# Fitting a minibinder to a CoA-binding domain

How does a small helical protein grip a surface where greasy side chains sit among charges and amides? This site, on a CoA-binding domain-containing protein from Saccharomycetales, is built mostly from helices and loops. A binder has to cover its nonpolar parts while leaving the polar groups with partners or with water.

Target sequence: MAFFGNRTYLVVGASKNPEKYGYKVLKWYLDRNLNVVPINPTTPEVLGAKTKSSILEALANGHEYSLSVITPPDVSYNSLKEVLESVKGDLVKSIWFQPNSYDEKLISYLNKKGFYKNKGNLIYNDCILVSGDSKI

Starting binder, 64 residues long: MDPDKLRKALKLFKLSEEDRQRLESTIEEYERQMKAAENGSAAEREAIASRFFTRFFGELKEAQ

Here is the predicted structure of the unmutated complex.
């Protein structure tokens, strides 16, 4: 399952601070007219896009999602465990971790949930700002 | 991760000349290590790439 396709994209850890990864990654999606929703628990809007407070709040039936994850490893683990163990978990089709957003515990958990690098539904040790255009 | 695409992406960051040179040196060392390991195992090359990714983006974070 490829990361790009007929998907709604979530930027998990979007930031209004232009120096942060969460801002740059959201801008990357917006500049390419991809259907993206910023996820941030406290900021209501980033780059003109209204946020959702959590992944679960953003997931809607009838859509398939690919996640760009930018939150620190512990936050990423807790957020993804909550989502993937929910009734909406099957809506999440692909996950791309940006730098400093995961650890081995999280990767092991995702492997048990059916996300693998060799299936193309799990990406890490790669950055969307570097490699995203070649994968669209 | 393609080093030339990484160099292009660096233009998205506000960096001092000193920090740009440091990051460029890290890319060049990665290129040398991958060249030296071109006939090595997949595991060896993956380890080089993983260490590079961690080091490079750690340095980029410190430069911000």
């Amino acid at each position: 399952m490829a990361f790009f396709g007929n998907r709604t994209y979530l930027v998990v850890g979007a930031s209004k601070n232009p120096e942060k990864y969460g801002y740059k990654v959201l801008k990357w999606y917006l500049d390419r007219n991809l259907n993206v929703v910023p996820i941030n628990p406290t900021t209501p809007e980033v780059l003109g896009a209204k946020t959702k407070s959590s992944i679960l709040e953003a997931l809607a039936n009838g859509h398939e999602y690919s996640l760009s994850v930018i939150t620190p490893p512990d936050v990423s683990y807790n957020s993804l465990k909550e989502v993937l163990e929910s009734v909406k978990g099957d809506l999440v089709k692909s996950i791309w971790f940006q730098p400093n957003s995961y650890d081995e515990k999280l990767i092991s958990y995702l492997n048990k949930k059916g996300f693998y690098k060799n299936k193309g539904n799990l990406i890490y040790n790669d950055c969307i700002l570097v490699s995203g255009d070649s994968k669209i | 991760m393609d080093p030339d695409k990484l160099r292009k992406a660096l233009k998205l960051f506000k960096l001092s000349e000193e920090d740009r040179q440091r990051l460029e040196s890290t890319i060049e060392e990665y290129e040398r290590q991958m060249k030296a390991a071109e006939n090595g195992s997949a595991a060896e090359r993956e380890a080089i790439a993983s260490r590079f990714f961690t080091r490079f983006f750690g340095e980029l974070k410190e430069a911000q």

All structures and binding outcomes here are calculated, and it would take experiments to confirm them. Each candidate makes its swaps in the best design so far, and they carry forward only if predicted binding improves. Swapped residues always belong to the binder.

## Candidate 1: Gln5 and Tyr13

Glutamine goes in place of Lys5, which grazes target Val130 and Ser134 from helix 1, and tyrosine in place of Phe13, a loop residue resting against target Tyr21, Lys24 and Leu129. Predicted binding is sharply reduced, and no reliable bound structure emerges. The added hydroxyl may be awkward to bury, but either swap could be responsible.

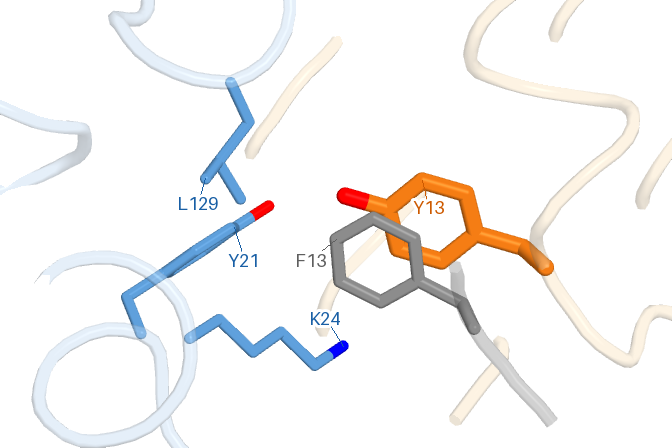
Tyrosine (new, orange) in place of Phe13 (old, gray), with target Tyr21, Lys24 and Leu129 (blue). In every panel, a dashed line is a polar contact in that particular model; the discussion ignores those that don't recur across predictions.

## Candidate 2: Lys12 and Asn50

Next come lysine in place of Leu12, whose backbone in helix 1 hydrogen-bonds to target Lys24, and asparagine in place of Ser50, which hydrogen-bonds to target Asn125 from helix 3. The pair is predicted to diminish binding greatly, leaving the binder's placement uncertain. Repulsion between the lysines is one plausible cause.

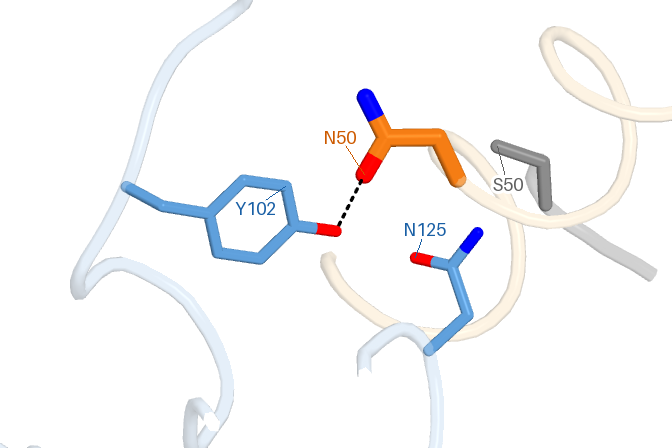
Asparagine in place of Ser50, with target Tyr102 and Asn125.

## Candidate 3: Ile57 and Phe61

Helix 3 takes isoleucine in place of Phe57, which contacts target Tyr21, Pro99 and Cys127, and phenylalanine in place of Lys61, which brushes target Asn100. Predicted binding is much reduced, with no dependable interface. A ring one turn along may be a poor substitute for the one removed.

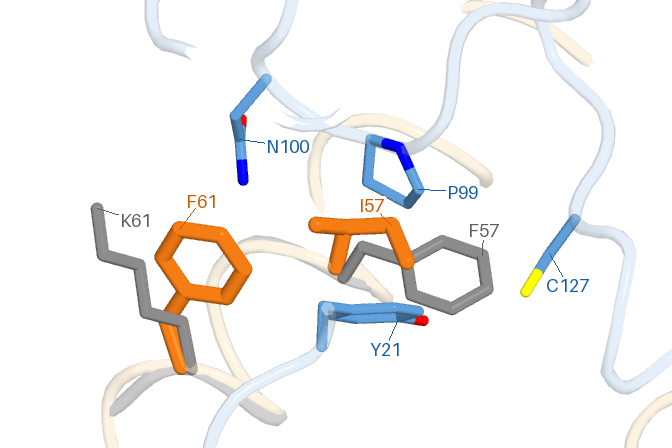
Ile57 and Phe61 overlaid on the earlier pose, with target Tyr21, Pro99, Asn100 and Cys127.

## Candidate 4: Arg8 and His53

This candidate has arginine in place of Lys8, a helix 1 residue without a steady target partner, and histidine in place of Phe53, which meets target Pro99, Asn125 and Asp126 from helix 3. Predicted binding is strongly reduced. The new contacts are uncertain, though histidine's smaller, more polar ring may cover that patch poorly.

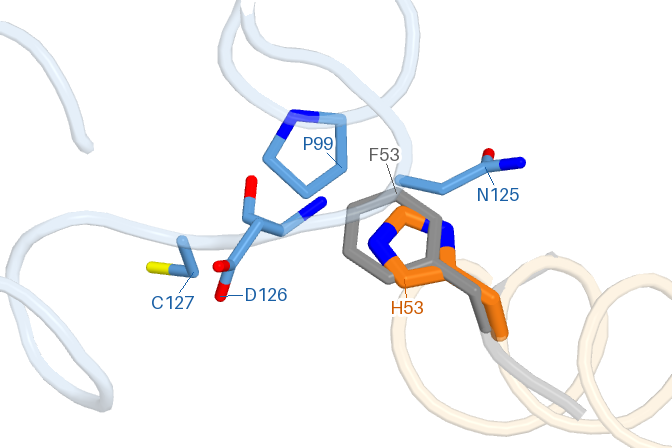
Histidine in place of Phe53, with target Pro99, Asn125, Asp126 and Cys127.

## Candidate 5: Met12 and Met13

Methionine goes in place of both Leu12 and Phe13, the neighbors that engage target Lys24. This is predicted to diminish binding severely, and the complex cannot be modelled with confidence. Flexible chains may lack the defined shape this spot needs.

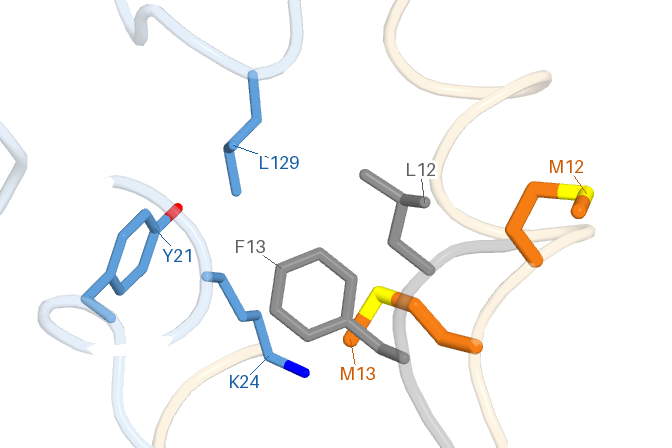
Met12 and Met13 overlaid on the earlier pose, with target Tyr21, Lys24 and Leu129.

## Candidate 6: Trp13

Tryptophan in place of Phe13 enlarges the ring facing target Tyr21, Lys24 and Leu129. Predicted binding is reduced. Without a trustworthy structure, one can only infer that the larger ring fits less easily in this version of the binder.

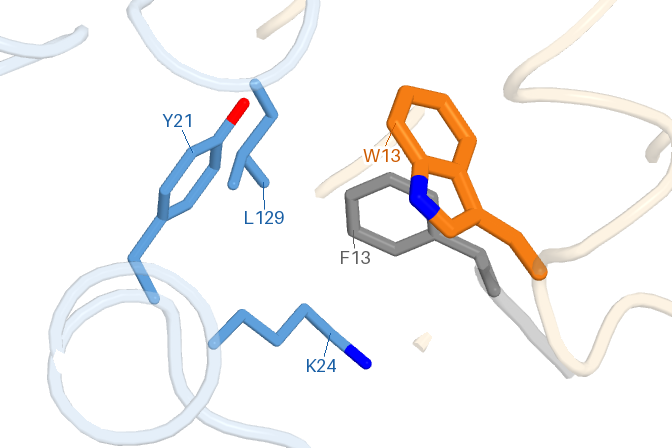
Trp13 overlaid on the earlier pose, with target Tyr21, Lys24 and Leu129.

## Candidate 7: Asn50 and His53

Asparagine in place of Ser50 and histidine in place of Phe53 alter the residues that meet target Asn125. Predicted binding is greatly reduced, with no clear docking arrangement. The fit around that amide may be disturbed, though neither swap is tested alone.

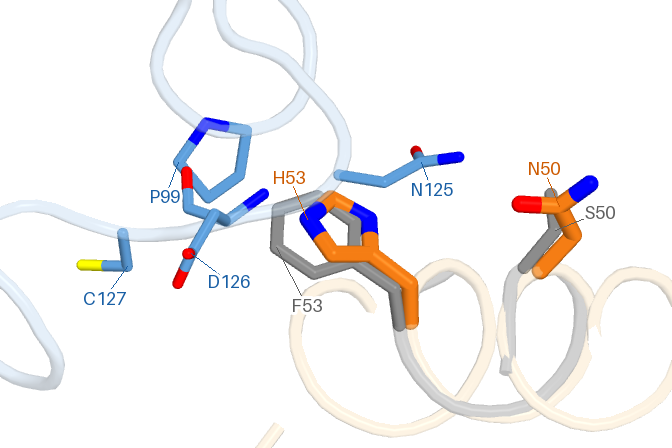
Asn50 and His53 overlaid on the earlier pose, with target Pro99, Asn125, Asp126 and Cys127.

## Candidate 8: Leu13

Leucine in place of Phe13 exchanges the ring against target Tyr21, Lys24 and Leu129 for a branched chain. The swap is predicted to diminish binding sharply. Its contacts are unresolved, but greasiness alone seems insufficient: a broad, flat face probably matters.

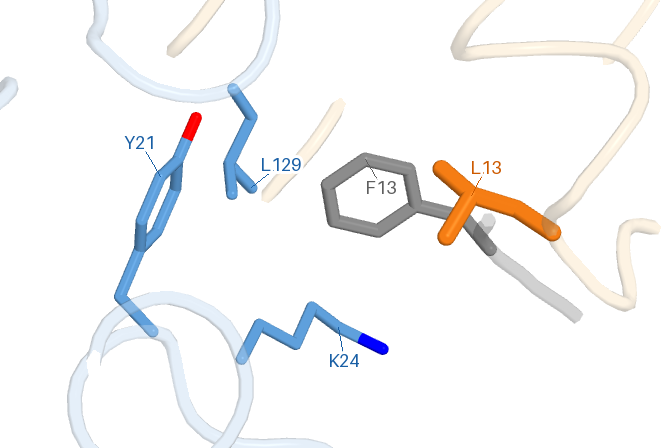
Leu13 overlaid on the earlier pose, with target Tyr21, Lys24 and Leu129.

## Candidate 9: Ile6 and Ser40

Isoleucine goes in place of Leu6, which leans on target Val130 from helix 1, and serine in place of Gly40, a loop residue with no lasting target contact. Predicted binding is improved, and both swaps carry forward.

Ile6 still meets target Val130, Ser40 stays unengaged, and binder Ala9 and Leu12 now reach target Leu129. Helix 1 may settle more snugly on this nonpolar patch, but the credit cannot be divided between the swaps.

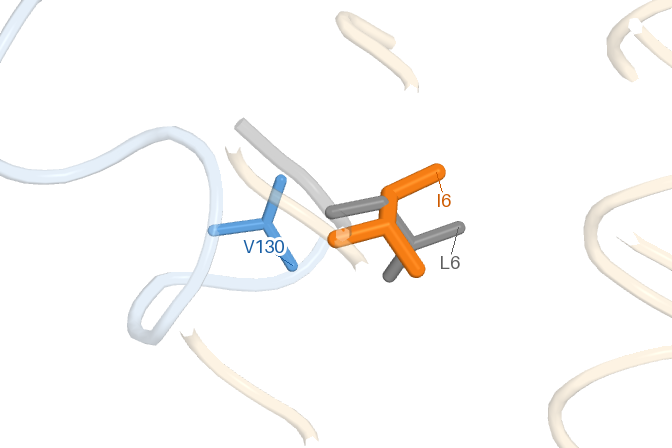
Isoleucine in place of Leu6, with target Val130.

## Candidate 10: Leu53 and His57

Leucine in place of Phe53 and histidine in place of Phe57 change both rings lying on target Pro99. Predicted binding is heavily reduced, and no convincing complex appears. Proline stacks well against aromatic faces, and these smaller replacements may offer it too little.

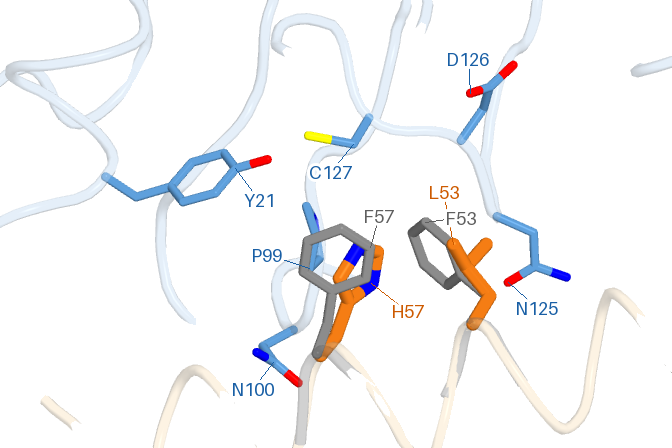
Leu53 and His57 overlaid on the earlier pose, with target Tyr21, Pro99, Asn100, Asn125, Asp126 and Cys127.

## Candidate 11: Ile12 and Leu53

Here isoleucine stands in place of Leu12, the partner of target Lys24 and Leu129, and leucine in place of Phe53, which covers target Pro99. Together they are predicted to diminish binding greatly. The geometry is uncertain; either branching near the hydrogen-bonded backbone or losing the ring could hurt.

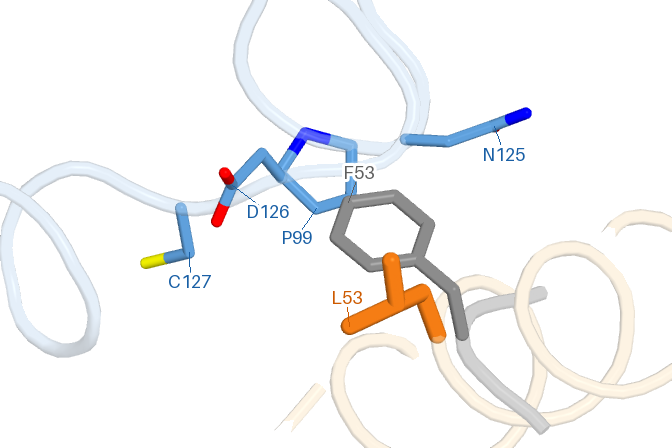
Leucine in place of Phe53, with target Pro99, Asn125, Asp126 and Cys127.

## Candidate 12: Asn2 and Leu53

Asparagine in place of Asp2, a loop residue skimming target Val130, accompanies leucine in place of Phe53, the ring on target Pro99, Asn125 and Asp126. Predicted binding is again sharply reduced, with no reliable pose. Leu53 recurring in these losses suggests, without proving, that the ring matters.

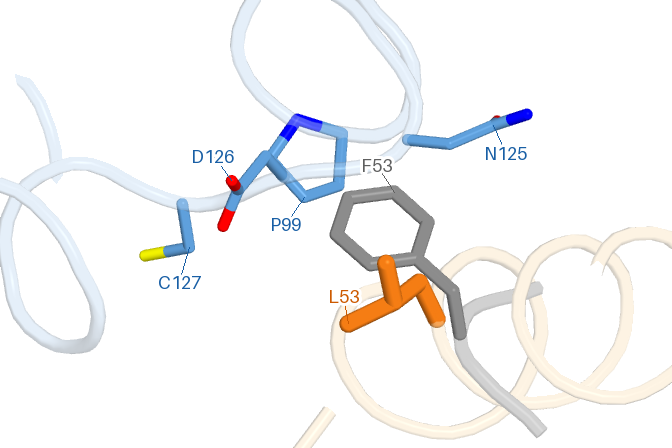
Leucine in place of Phe53, beside target Pro99, Asn125, Asp126 and Cys127.

## Candidate 13: Thr13 and Tyr14

The binder's loop takes threonine in place of Phe13, which presses on target Tyr21, Lys24 and Leu129, and tyrosine in place of Lys14, which just reaches target Glu19. Predicted binding is much reduced, and the interface is poorly defined. A ring next door apparently cannot make up for a small residue at 13.

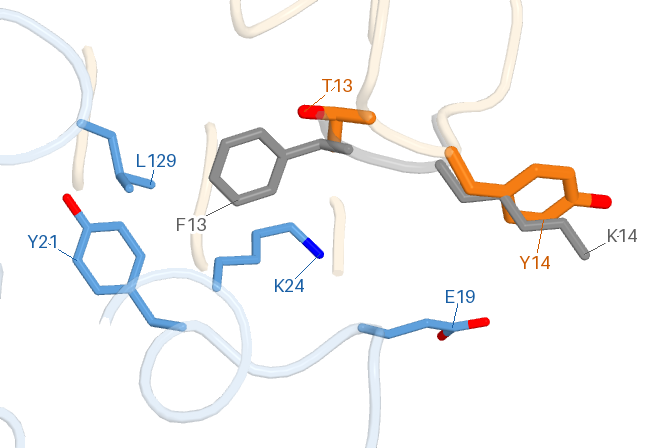
Thr13 and Tyr14 overlaid on the earlier pose, with target Glu19, Tyr21, Lys24 and Leu129.

## Candidate 14: Phe9 and Tyr53

Phenylalanine goes in place of Ala9, which touches target Leu129 and Val130 from helix 1, and tyrosine in place of Phe53, against target Pro99, Asn125 and Asp126. The pair is predicted to boost binding and joins the best design so far.

Phe9 keeps alanine's partners and extends to target Tyr21, plausibly filling spare nonpolar space. Tyr53 keeps the old ring's contacts while bringing a hydroxyl to a partly polar patch. Either or both could explain the gain. Elsewhere, binder Phe57 regains target Tyr21, binder Ile6 eases off target Val130, and binder Leu12 and Phe13 let go of target Leu129.

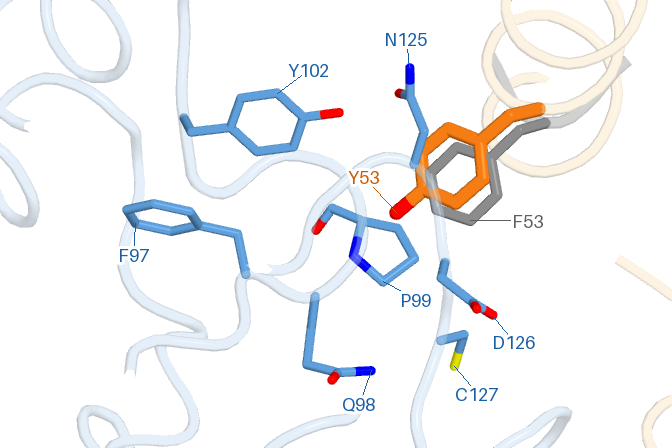
Tyrosine in place of Phe53, with target Phe97, Gln98, Pro99, Tyr102, Asn125, Asp126 and Cys127.

## Candidate 15: Asp13

Aspartate in place of Phe13 puts a negative charge where a ring meets target Tyr21 and Lys24. Predicted binding is severely reduced, and the binder's position becomes doubtful. Any attraction to the lysine probably cannot repay the lost packing.

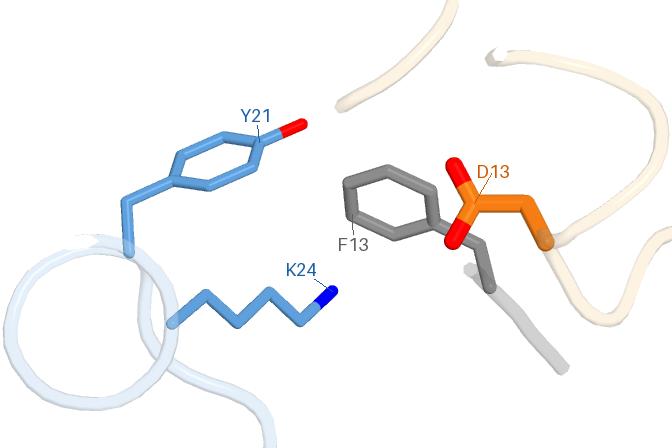
Aspartate in place of Phe13, with target Tyr21 and Lys24.

## Candidate 16: Trp13

Tryptophan goes in place of Phe13 again, with the old ring now resting only on target Tyr21 and Lys24. Predicted binding is improved, and the swap is kept.

Trp13 holds the same partners, perhaps covering them more fully. Binder Leu12 recovers target Leu129, while binder Phe57 loses target Tyr21 and Cys127. The same swap reduces predicted binding in the starting design, so its value depends on the swaps adopted since. Repacking around nearby Phe9 is one possible explanation.

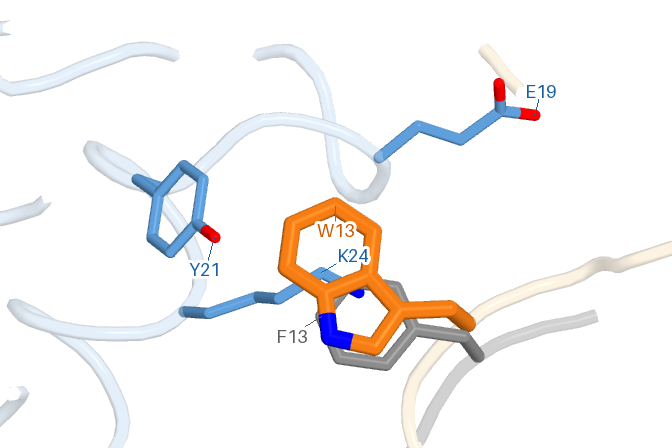
Tryptophan in place of Phe13, with target Glu19, Tyr21 and Lys24.

## Candidate 17: His14 and Met57

Histidine comes in place of Lys14, which now forms a salt bridge with target Glu19, and methionine in place of Phe57, which sits on target Pro99. This is predicted to diminish binding strongly, with no dependable structure. Mostly neutral histidine probably gives up the charge pair, and methionine offers the proline no ring.

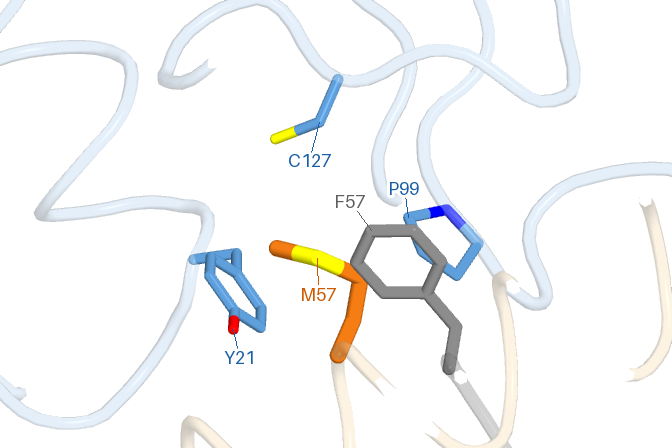
Methionine in place of Phe57, with target Tyr21, Pro99 and Cys127.

## Candidate 18: Val6 and Tyr57

Valine goes in place of Ile6, now only grazing target Val130, and tyrosine in place of Phe57, on target Pro99. Predicted binding is reduced.

Val6 remains peripheral, Tyr57 keeps the proline and adds target Cys127, and binder Lys14 gains packing against target Glu19. However, binder Met1 loses target Asp126 and Val130, which may outweigh those gains. The contacts do not reveal which swap is responsible.

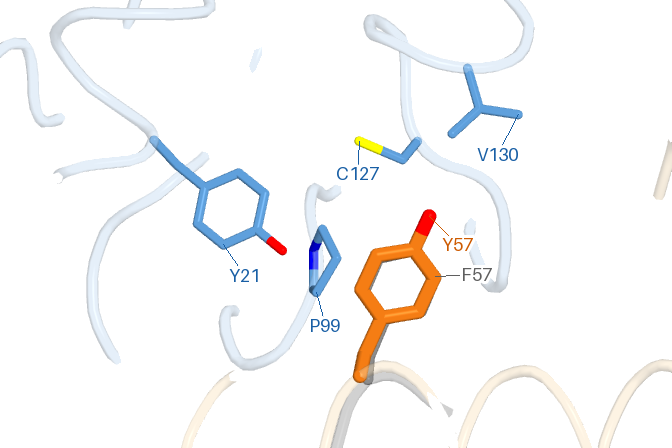
Tyrosine in place of Phe57, with target Tyr21, Pro99, Cys127 and Val130.

## Candidate 19: Ile5 and Asp46

Isoleucine stands in place of Lys5, which brushes target Val130 and Ser134, and aspartate in place of Glu46, which forms a salt bridge from helix 3 to target Lys117. Predicted binding is greatly reduced.

Ile5 settles against target Val130, but Asp46 finds no steady partner and binder Leu12 loses target Leu129. Aspartate keeps the charge but, being one carbon shorter, probably cannot reach the target's lysine.

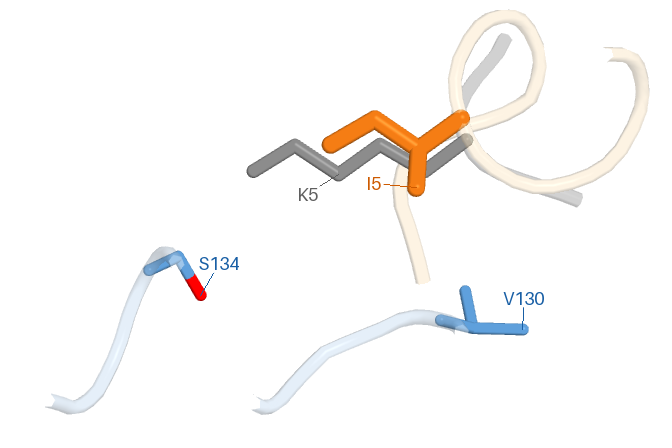
Isoleucine in place of Lys5, with target Val130 and Ser134.

## The resulting design

The best design overall is candidate 16, carrying Ile6, Phe9, Trp13, Ser40 and Tyr53. Its predicted binding is greatly improved over the start, and its interface is modelled with confidence.

Final sequence: MDPDKIRKFLKLWKLSEEDRQRLESTIEEYERQMKAAENSSAAEREAIASRFYTRFFGELKEAQ

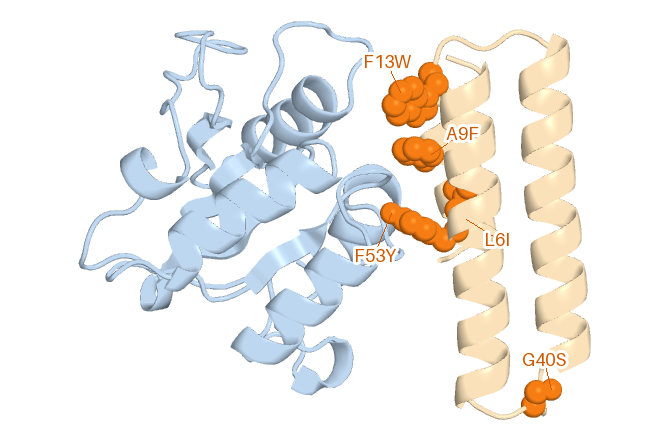
The whole final complex, with the target pale blue, the binder pale orange and side chains that differ from the start as orange spheres.

## What this target wants

The predictions favor aromatic faces on two patches. On one, binder Phe9 spans target Tyr21, Leu129 and Val130, while position 13 covers target Tyr21 and Lys24. Phenylalanine suits 13 in the starting design, and tryptophan is preferred once the other retained swaps are present. On the other patch, binder Tyr53 and Phe57 lie against target Pro99, with the tyrosine also meeting target Asn125 and Asp126.

Around these rings, the favored design keeps polar partners of suitable charge and reach: binder Lys14 for target Glu19, Glu46 for target Lys117, Ser50 for target Asn125, and the Leu12 backbone for target Lys24. Binder Met1 and Leu12 add nonpolar cover on target Val130 and Leu129, respectively.

The predictions argue most directly against leucine or aspartate at 13. They also disfavor candidates with aliphatic residues or histidine at 53 or 57, or with altered polar partners, although that evidence comes from paired swaps.